The target was a CdiI immunity protein domain-containing protein from Pelomonas sp. Root1217, possibly represented here by a single domain: MKPESSYLASLGELATLKSTIGGWYHQDAYLDFETDDDIWRSIVEGRDGDEMRRLTAQIVDLLLREDHEVLGLWNTHAHSHRLDDANEAREFFGAMLKFFKGAAK

The starting binder was a 124-residue nanobody (VHH): EVQLVESGGGLVQPGGSLRLSCAASGRTLDADFMGWYRQAPGKGRELVAGIFSLPRYIGYADSVKGRFTISRDNAKNTLYLQMNSLRPEDTAVYYCAFASIDLSDNTFRMYKYWGQGTLVTVSS

In silico complex, binder last:
Amino acid sequence: MKPESSYLASLGELATLKSTIGGWYHQDAYLDFETDDDIWRSIVEGRDGDEMRRLTAQIVDLLLREDHEVLGLWNTHAHSHRLDDANEAREFFGAMLKFFKGAAK
Amino acid sequence: EVQLVESGGGLVQPGGSLRLSCAASGRTLDADFMGWYRQAPGKGRELVAGIFSLPRYIGYADSVKGRFTISRDNAKNTLYLQMNSLRPEDTAVYYCAFASIDLSDNTFRMYKYWGQGTLVTVSS
Repeated sequence: MKPESSYLASLGELATLKSTIGGWYHQDAYLDFETDDDIWRSIVEGRDGDEMRRLTAQIVDLLLREDHEVLGLWNTHAHSHRLDDANEAREFFGAMLKFFKGAAK
Repeated sequence: EVQLVESGGGLVQPGGSLRLSCAASGRTLDADFMGWYRQAPGKGRELVAGIFSLPRYIGYADSVKGRFTISRDNAKNTLYLQMNSLRPEDTAVYYCAFASIDLSDNTFRMYKYWGQGTLVTVSS
């Protein structure tokens, strides 16, 4: 194990994505924000361009993985609510990716 | 129809080098992601190196950073992985993957393409 993986947000570990979900989808997320778009806007405002590129790349990597990995990432790291199936999780992460792509300009 | 064919795997001693190639056929012109994954015995498949186009980003797993280099030859529609200073823990089946992502309108679609894999064994 190399210390660089934790602060460089290395590929394969999805560390940036996991910390983002855990940090913004806390148990009171929908008391602080009305919609997912509001949450995603807050993520964009709280990160620089390099962090957003890493986050976007990690979402793409996740979406290439098997269904149980996609669903499991959400259900392990989000504290606001669980998702019931992998299609729901894929649609959620796809919408998130679309929002981040539109905001990067 | 897109087909991906990996080559360049084999048996090599620790400290050696290999160059993997992934030739893409068919229409893969606007791939948003091109990368190499590997799967070691008893482990899950992990991303080793990737070229992302939206936004542009090239990334490596920490375990290979500084030793592996991903590159693409657009004229040959071929993705490469140069592997230097190989270690026994690099032993795995290596897969190339391409993805095209459609974010138009209100639909999300991801078109994924995987090769069949090429074995790299690093052993004395």

The site was mostly helical. The target's Val60, Leu63, Leu64 and Leu97 offered a hydrophobic surface alongside Thr56, Ala57 and Gly94, with the charged Arg53, Arg54, Asp61, Arg90, Lys98 and Lys101 around it. The nanobody met this surface with all three CDRs and part of its framework, where Tyr37 hydrogen-bonded to the target's Asp61. Residues are numbered sequentially along each chain, not by an antibody scheme.

All structures and binding outcomes described here were computed from models of the complex, and none was measured. Each candidate was built on and compared with the baseline, meaning the best design up to that point.

The first candidate carried Gly50→Asp in CDR2, and predicted binding was reduced. Gly50 had made no lasting contact with the target, and the edited nanobody could not be placed reliably, so contacts did not explain the loss. One possibility was that a charged side chain fitted poorly where there had been only a hydrogen.

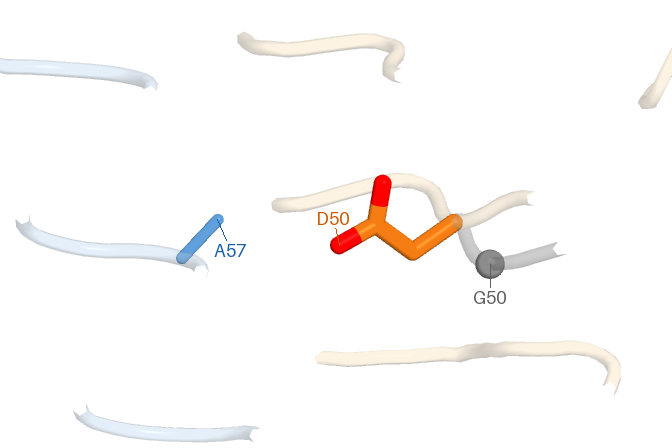
Gly50→Asp near the target's Ala57, with the old side chain in gray, the new one in orange and target residues in blue, as in every close-up. Only one of the repeated predictions is pictured each time, with dashes for its possible hydrogen bonds; the text follows the consensus of the predictions, so the two can differ.

With Tyr57→Lys, also in CDR2, predicted binding fell sharply. The tyrosine had lain against the target's Arg53, Arg54 and Ala57, whereas the lysine version gave no dependable model of the complex. An aromatic ring can rest against arginine side chains, and replacing it with a positive charge probably traded that packing for repulsion.

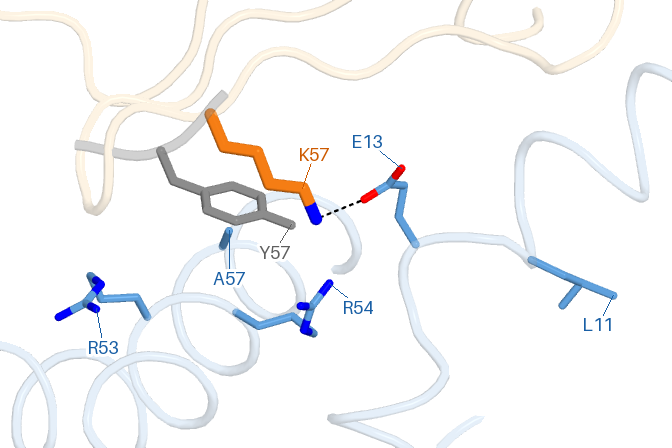
Tyr57→Lys with the target's Leu11, Glu13, Arg53, Arg54 and Ala57.

Two CDR3 edits, Ala99→Phe and Phe108→Tyr, together reduced predicted binding. Ala99 had only grazed the target's Leu64, while Phe108 had packed against Leu63 and Gly94. The new binding arrangement was uncertain. Both edits added bulk and might have crowded the interface, but this candidate could not separate their effects.

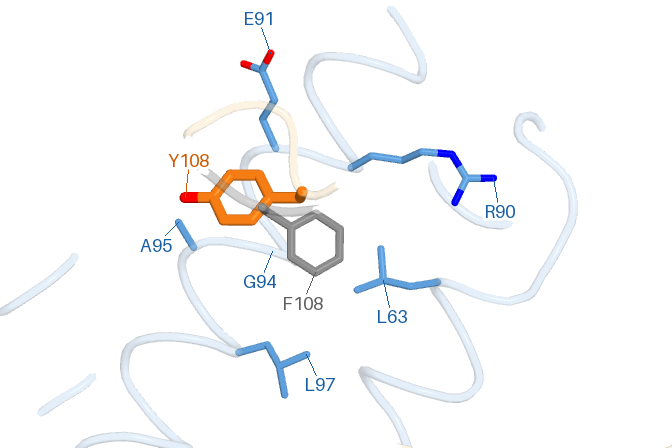
Phe108→Tyr with the target's Leu63, Arg90, Glu91, Gly94, Ala95 and Leu97.

Lys112→Trp in CDR3 brought a large reduction in predicted binding. The lysine had hydrogen-bonded to the backbone of the target's Leu63 and packed on Leu64, although it also held a positive charge close to Arg90. Tryptophan removed that charge, yet no convincing complex emerged. Its rigid double ring may have been too large for the position.

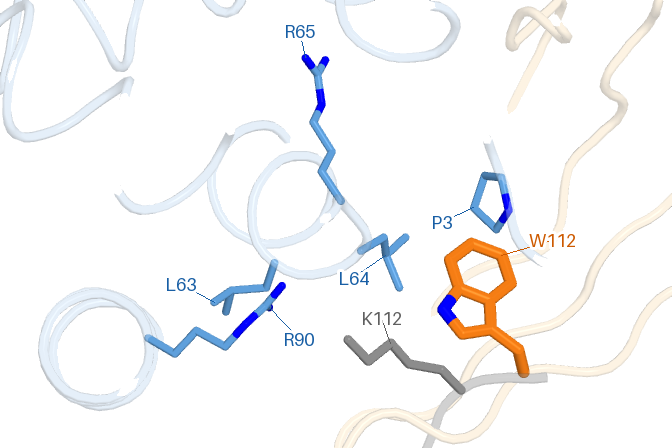
Lys112→Trp with the target's Pro3, Leu63, Leu64, Arg65 and Arg90.

Asn106→Ser left predicted binding essentially unchanged. Neither side chain at this CDR3 position touched the target consistently, so exchanging one small, neutral, polar group for another apparently had little to disturb.

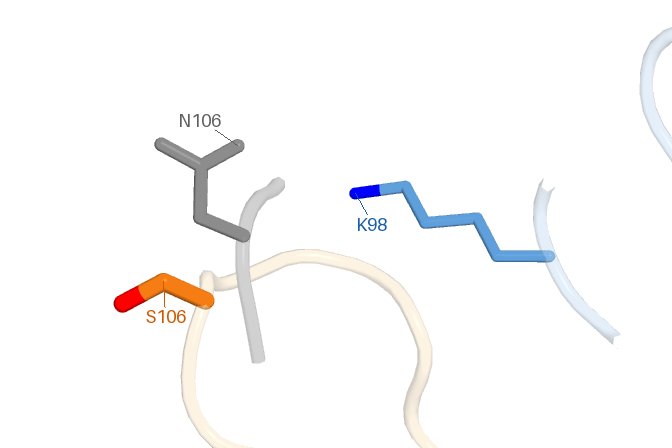
Asn106→Ser near the target's Lys98.

The next candidate had Ile101→Phe in CDR3, and predicted binding was about the same. The phenylalanine rested on the target's Val60 and Leu97, just as the isoleucine had. The position seemed to accept either a branched or an aromatic hydrophobic group, with no reward for the extra size. Isoleucine stayed.

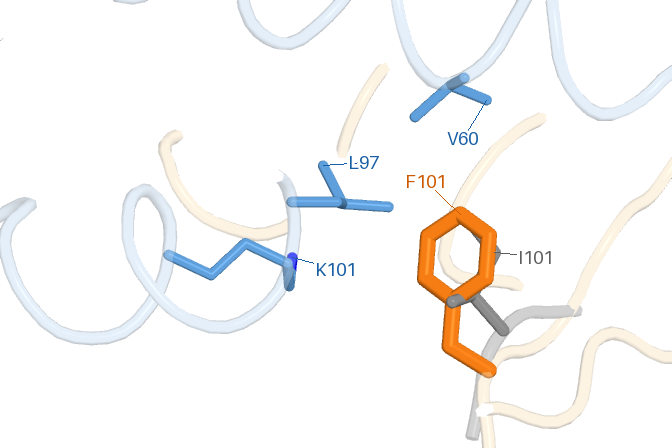
Ile101→Phe with the target's Val60, Leu97 and Lys101.

At the neighboring CDR3 position, Ser100→Arg improved predicted binding. Neither serine nor arginine made a persistent contact with the target, so the interface offered no direct explanation. An effect on the loop's conformation was conceivable but not demonstrated. The design with Arg100 became the baseline.

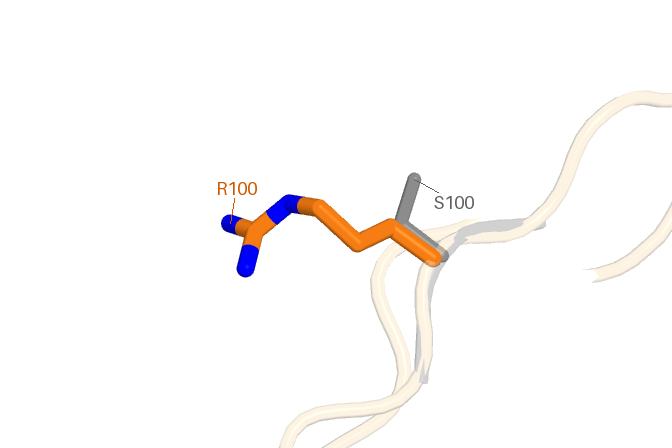
Ser100→Arg, with no target residue near enough to be drawn.

Phe108→Tyr was then tried alone on this baseline, and predicted binding was reduced. Tyrosine kept the contacts with the target's Leu63 and Gly94 and also reached Arg90, but the wider reach did not pay. Its hydroxyl may have been awkward to accommodate where a plain ring had fitted. This edit could therefore have contributed to the earlier loss in combination with Ala99→Phe.

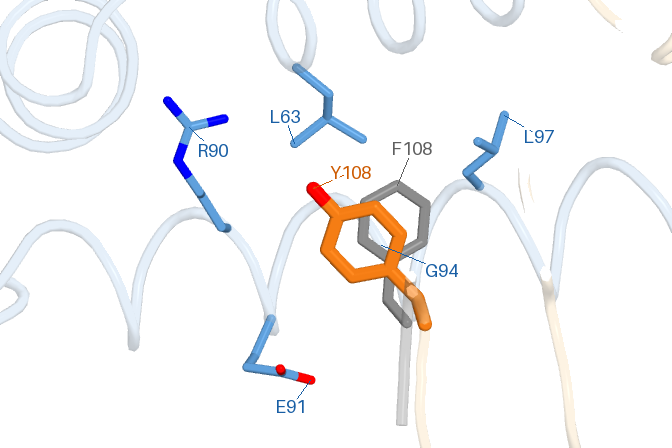
Phe108→Tyr with the target's Leu63, Arg90, Glu91, Gly94 and Leu97.

Combining Phe33→Lys in CDR1 with Leu103→Tyr in CDR3 greatly reduced predicted binding. In the baseline, Phe33 had covered the target's Val60 and Leu64, and Leu103 had packed against Lys98 and Lys101, with a backbone hydrogen bond to Lys98. The candidate did not settle into a reliable binding position. A charge facing two hydrophobic residues was a plausible cause, though the larger side chain at 103 could also have been responsible.

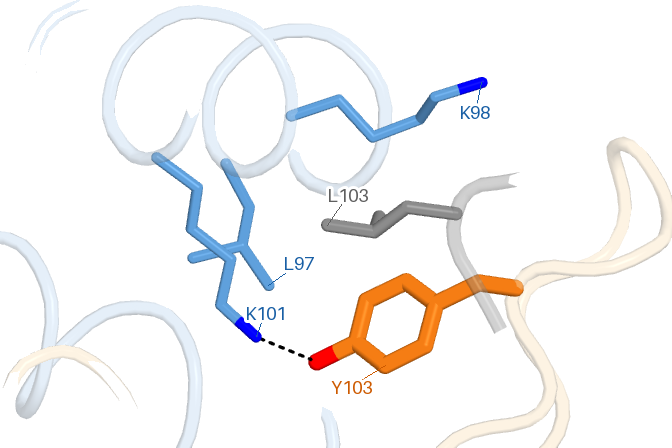
Leu103→Tyr with the target's Leu97, Lys98 and Lys101.

Predicted binding was reduced when Phe108→Met was introduced. Methionine still touched the target's Gly94 but no longer packed on Leu63. Glycine has no side chain and leaves a shallow patch on a helix, which a flat ring can cover well. Taken with the tyrosine result, this suggested that the position needed both the shape and the nonpolar character of phenylalanine.

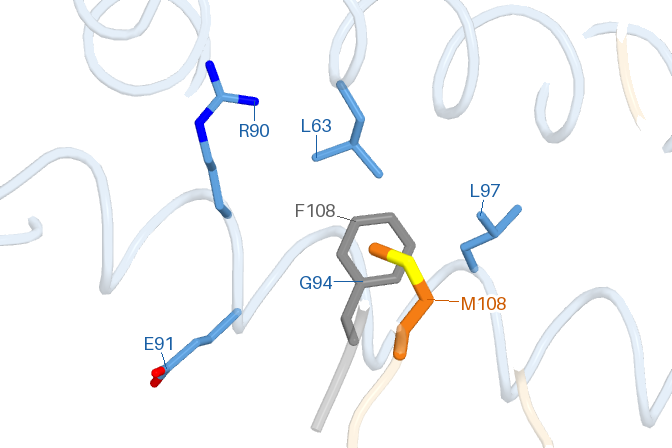
Phe108→Met with the target's Leu63, Arg90, Glu91, Gly94 and Leu97.

Phe33→Ile lowered predicted binding. Isoleucine retained the contact with the target's Val60 but lost the one with Leu64. Hydrophobicity alone was apparently insufficient at this CDR1 position, where the phenyl ring had spanned two residues a helical turn apart.

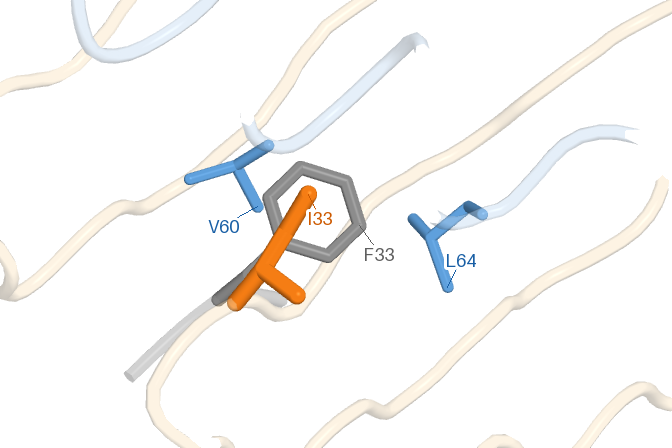
Phe33→Ile with the target's Val60 and Leu64.

A candidate pairing Tyr57→Phe with Gly59→Gln in CDR2 left predicted binding about level. Phe57 kept the tyrosine's packing on the target's Arg53, Arg54 and Ala57. Gly59 had brushed Leu11, while Gln59 lightly touched Arg54, Ala57 and Gln58. Elsewhere in the binder, Phe108 gained contact with the target's Leu97, and Ile101 lost its packing on Val60 and Leu97. The result was consistent with the ring at 57 mattering more than its hydroxyl, although the two edits might have offset each other. Neither was kept.

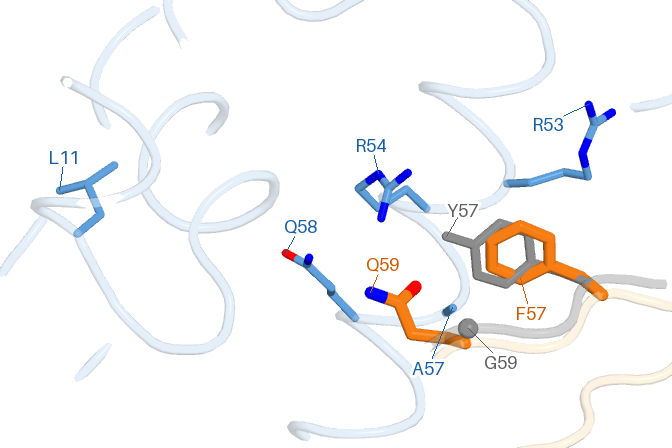
Tyr57→Phe and Gly59→Gln with the target's Leu11, Arg53, Arg54, Ala57 and Gln58.

Phe33→Tyr gave a reduction in predicted binding. The ring still lay on the target's Val60 and Leu64, but two framework contacts disappeared: the binder's Tyr37 no longer packed on Leu64, nor its Leu47 on Asp61. Making room for the hydroxyl may have shifted the nanobody slightly. With both isoleucine and tyrosine faring worse, phenylalanine appeared to be a close fit here.

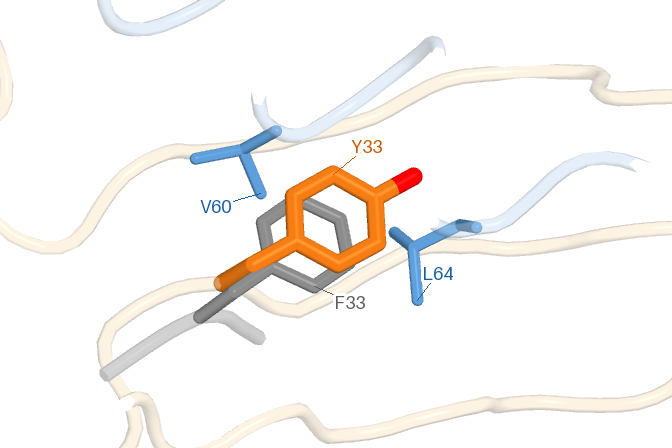
Phe33→Tyr with the target's Val60 and Leu64.

With Asn106→Asp and Lys112→Asp together in CDR3, predicted binding improved. Position 106 remained without a regular target contact. Asp112 kept the packing on the target's Leu64 and gave up the hydrogen bond to the Leu63 backbone, but it also removed the positive charge beside Arg90. Relief of that repulsion was a plausible explanation, as was a better overall charge match to the basic residues around the site. No salt bridge appeared at either position, and neither edit was tested alone. The hydrogen bond was evidently dispensable in this combination, which made bulk the likelier problem with the earlier tryptophan. Both aspartates entered the baseline.

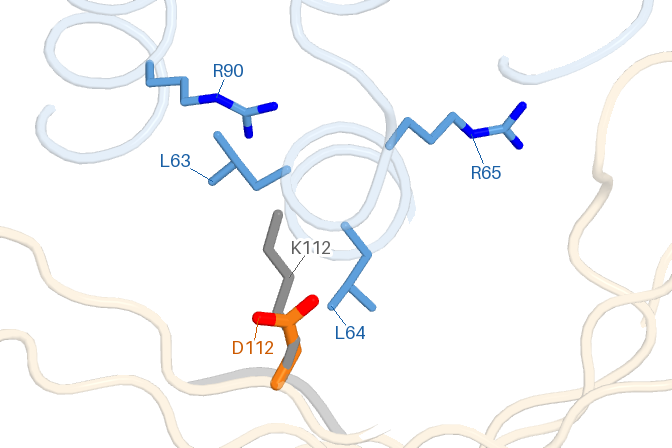
Lys112→Asp with the target's Leu63, Leu64, Arg65 and Arg90.

Pro55→Val in CDR2 improved predicted binding. Proline had packed on the target's Arg53 and Thr56, whereas valine touched only Thr56. However, the binder's adjacent Leu54 now reached the target's Leu97. Removing proline's backbone constraint may have let the loop settle more closely onto the hydrophobic surface. Val55 was carried forward in the baseline.

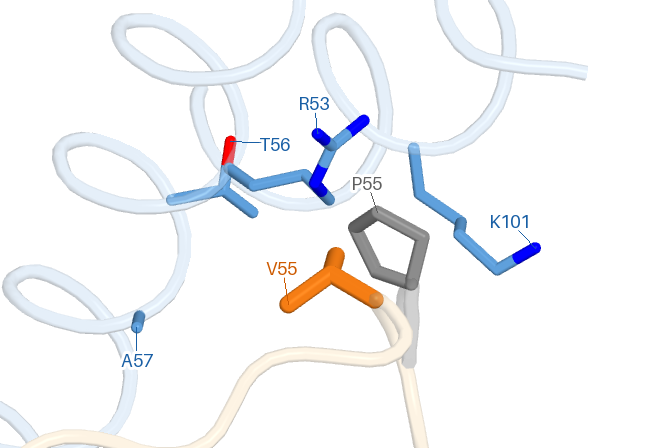
Pro55→Val with the target's Arg53, Thr56, Ala57 and Lys101.

Val55→Ile made no clear difference to predicted binding. The longer side chain added contacts with the target's Arg53 and Ala57 while keeping Thr56. This suggested that the earlier gain owed more to replacing proline than to side-chain packing at this position. Valine remained.

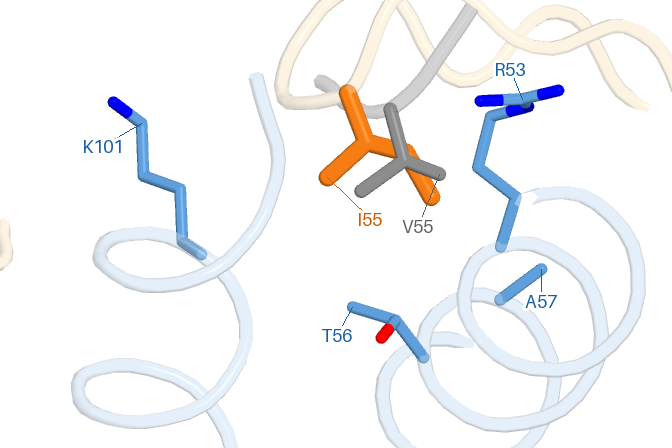
Val55→Ile with the target's Arg53, Thr56, Ala57 and Lys101.

The best design overall carried Pro55→Val, Ser100→Arg, Asn106→Asp and Lys112→Asp. Its predicted binding was greatly improved over the start, and its interface was modeled with confidence. Its sequence was: EVQLVESGGGLVQPGGSLRLSCAASGRTLDADFMGWYRQAPGKGRELVAGIFSLVRYIGYADSVKGRFTISRDNAKNTLYLQMNSLRPEDTAVYYCAFARIDLSDDTFRMYDYWGQGTLVTVSS

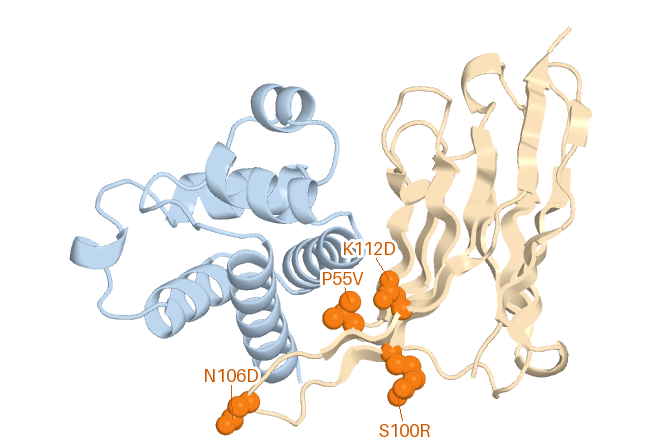
The whole final complex, with the target in pale blue, the binder in pale orange and the side chains that differ from the start as orange spheres.

The predictions favored a binder that covered the target's Val60, Leu63, Leu64 and Leu97 with closely fitting hydrophobic side chains. Phenylalanine was preferred at binder position 33, over Val60 and Leu64, and at 108, over Leu63, Gly94 and Leu97. Phe52, Leu54, Ile101, Met110 and Trp114 completed that cover, with 101 also accepting phenylalanine. Around it, the predictions favored an aromatic ring at 57 against the target's Arg53 and Arg54, valine or isoleucine at 55, aspartates at 106 and 112 as a pair, and arginine at 100 for reasons that remained unclear. The binder's Leu103 lay along the target's Lys98 and Lys101, while the hydrogen bonds from Tyr37 to the target's Asp61 and from Asp105 to Lys98, the latter through the backbone, persisted without being probed.

The choices the predictions argued against were lysine at 57, aspartate at 50, tryptophan at 112, and either an added hydroxyl or the loss of the ring at 33 or 108. Positive charge facing the target's arginines was a general suspect. One like-charge pairing, between the binder's Glu46 and the target's Glu13, was present in the final model and remained untested.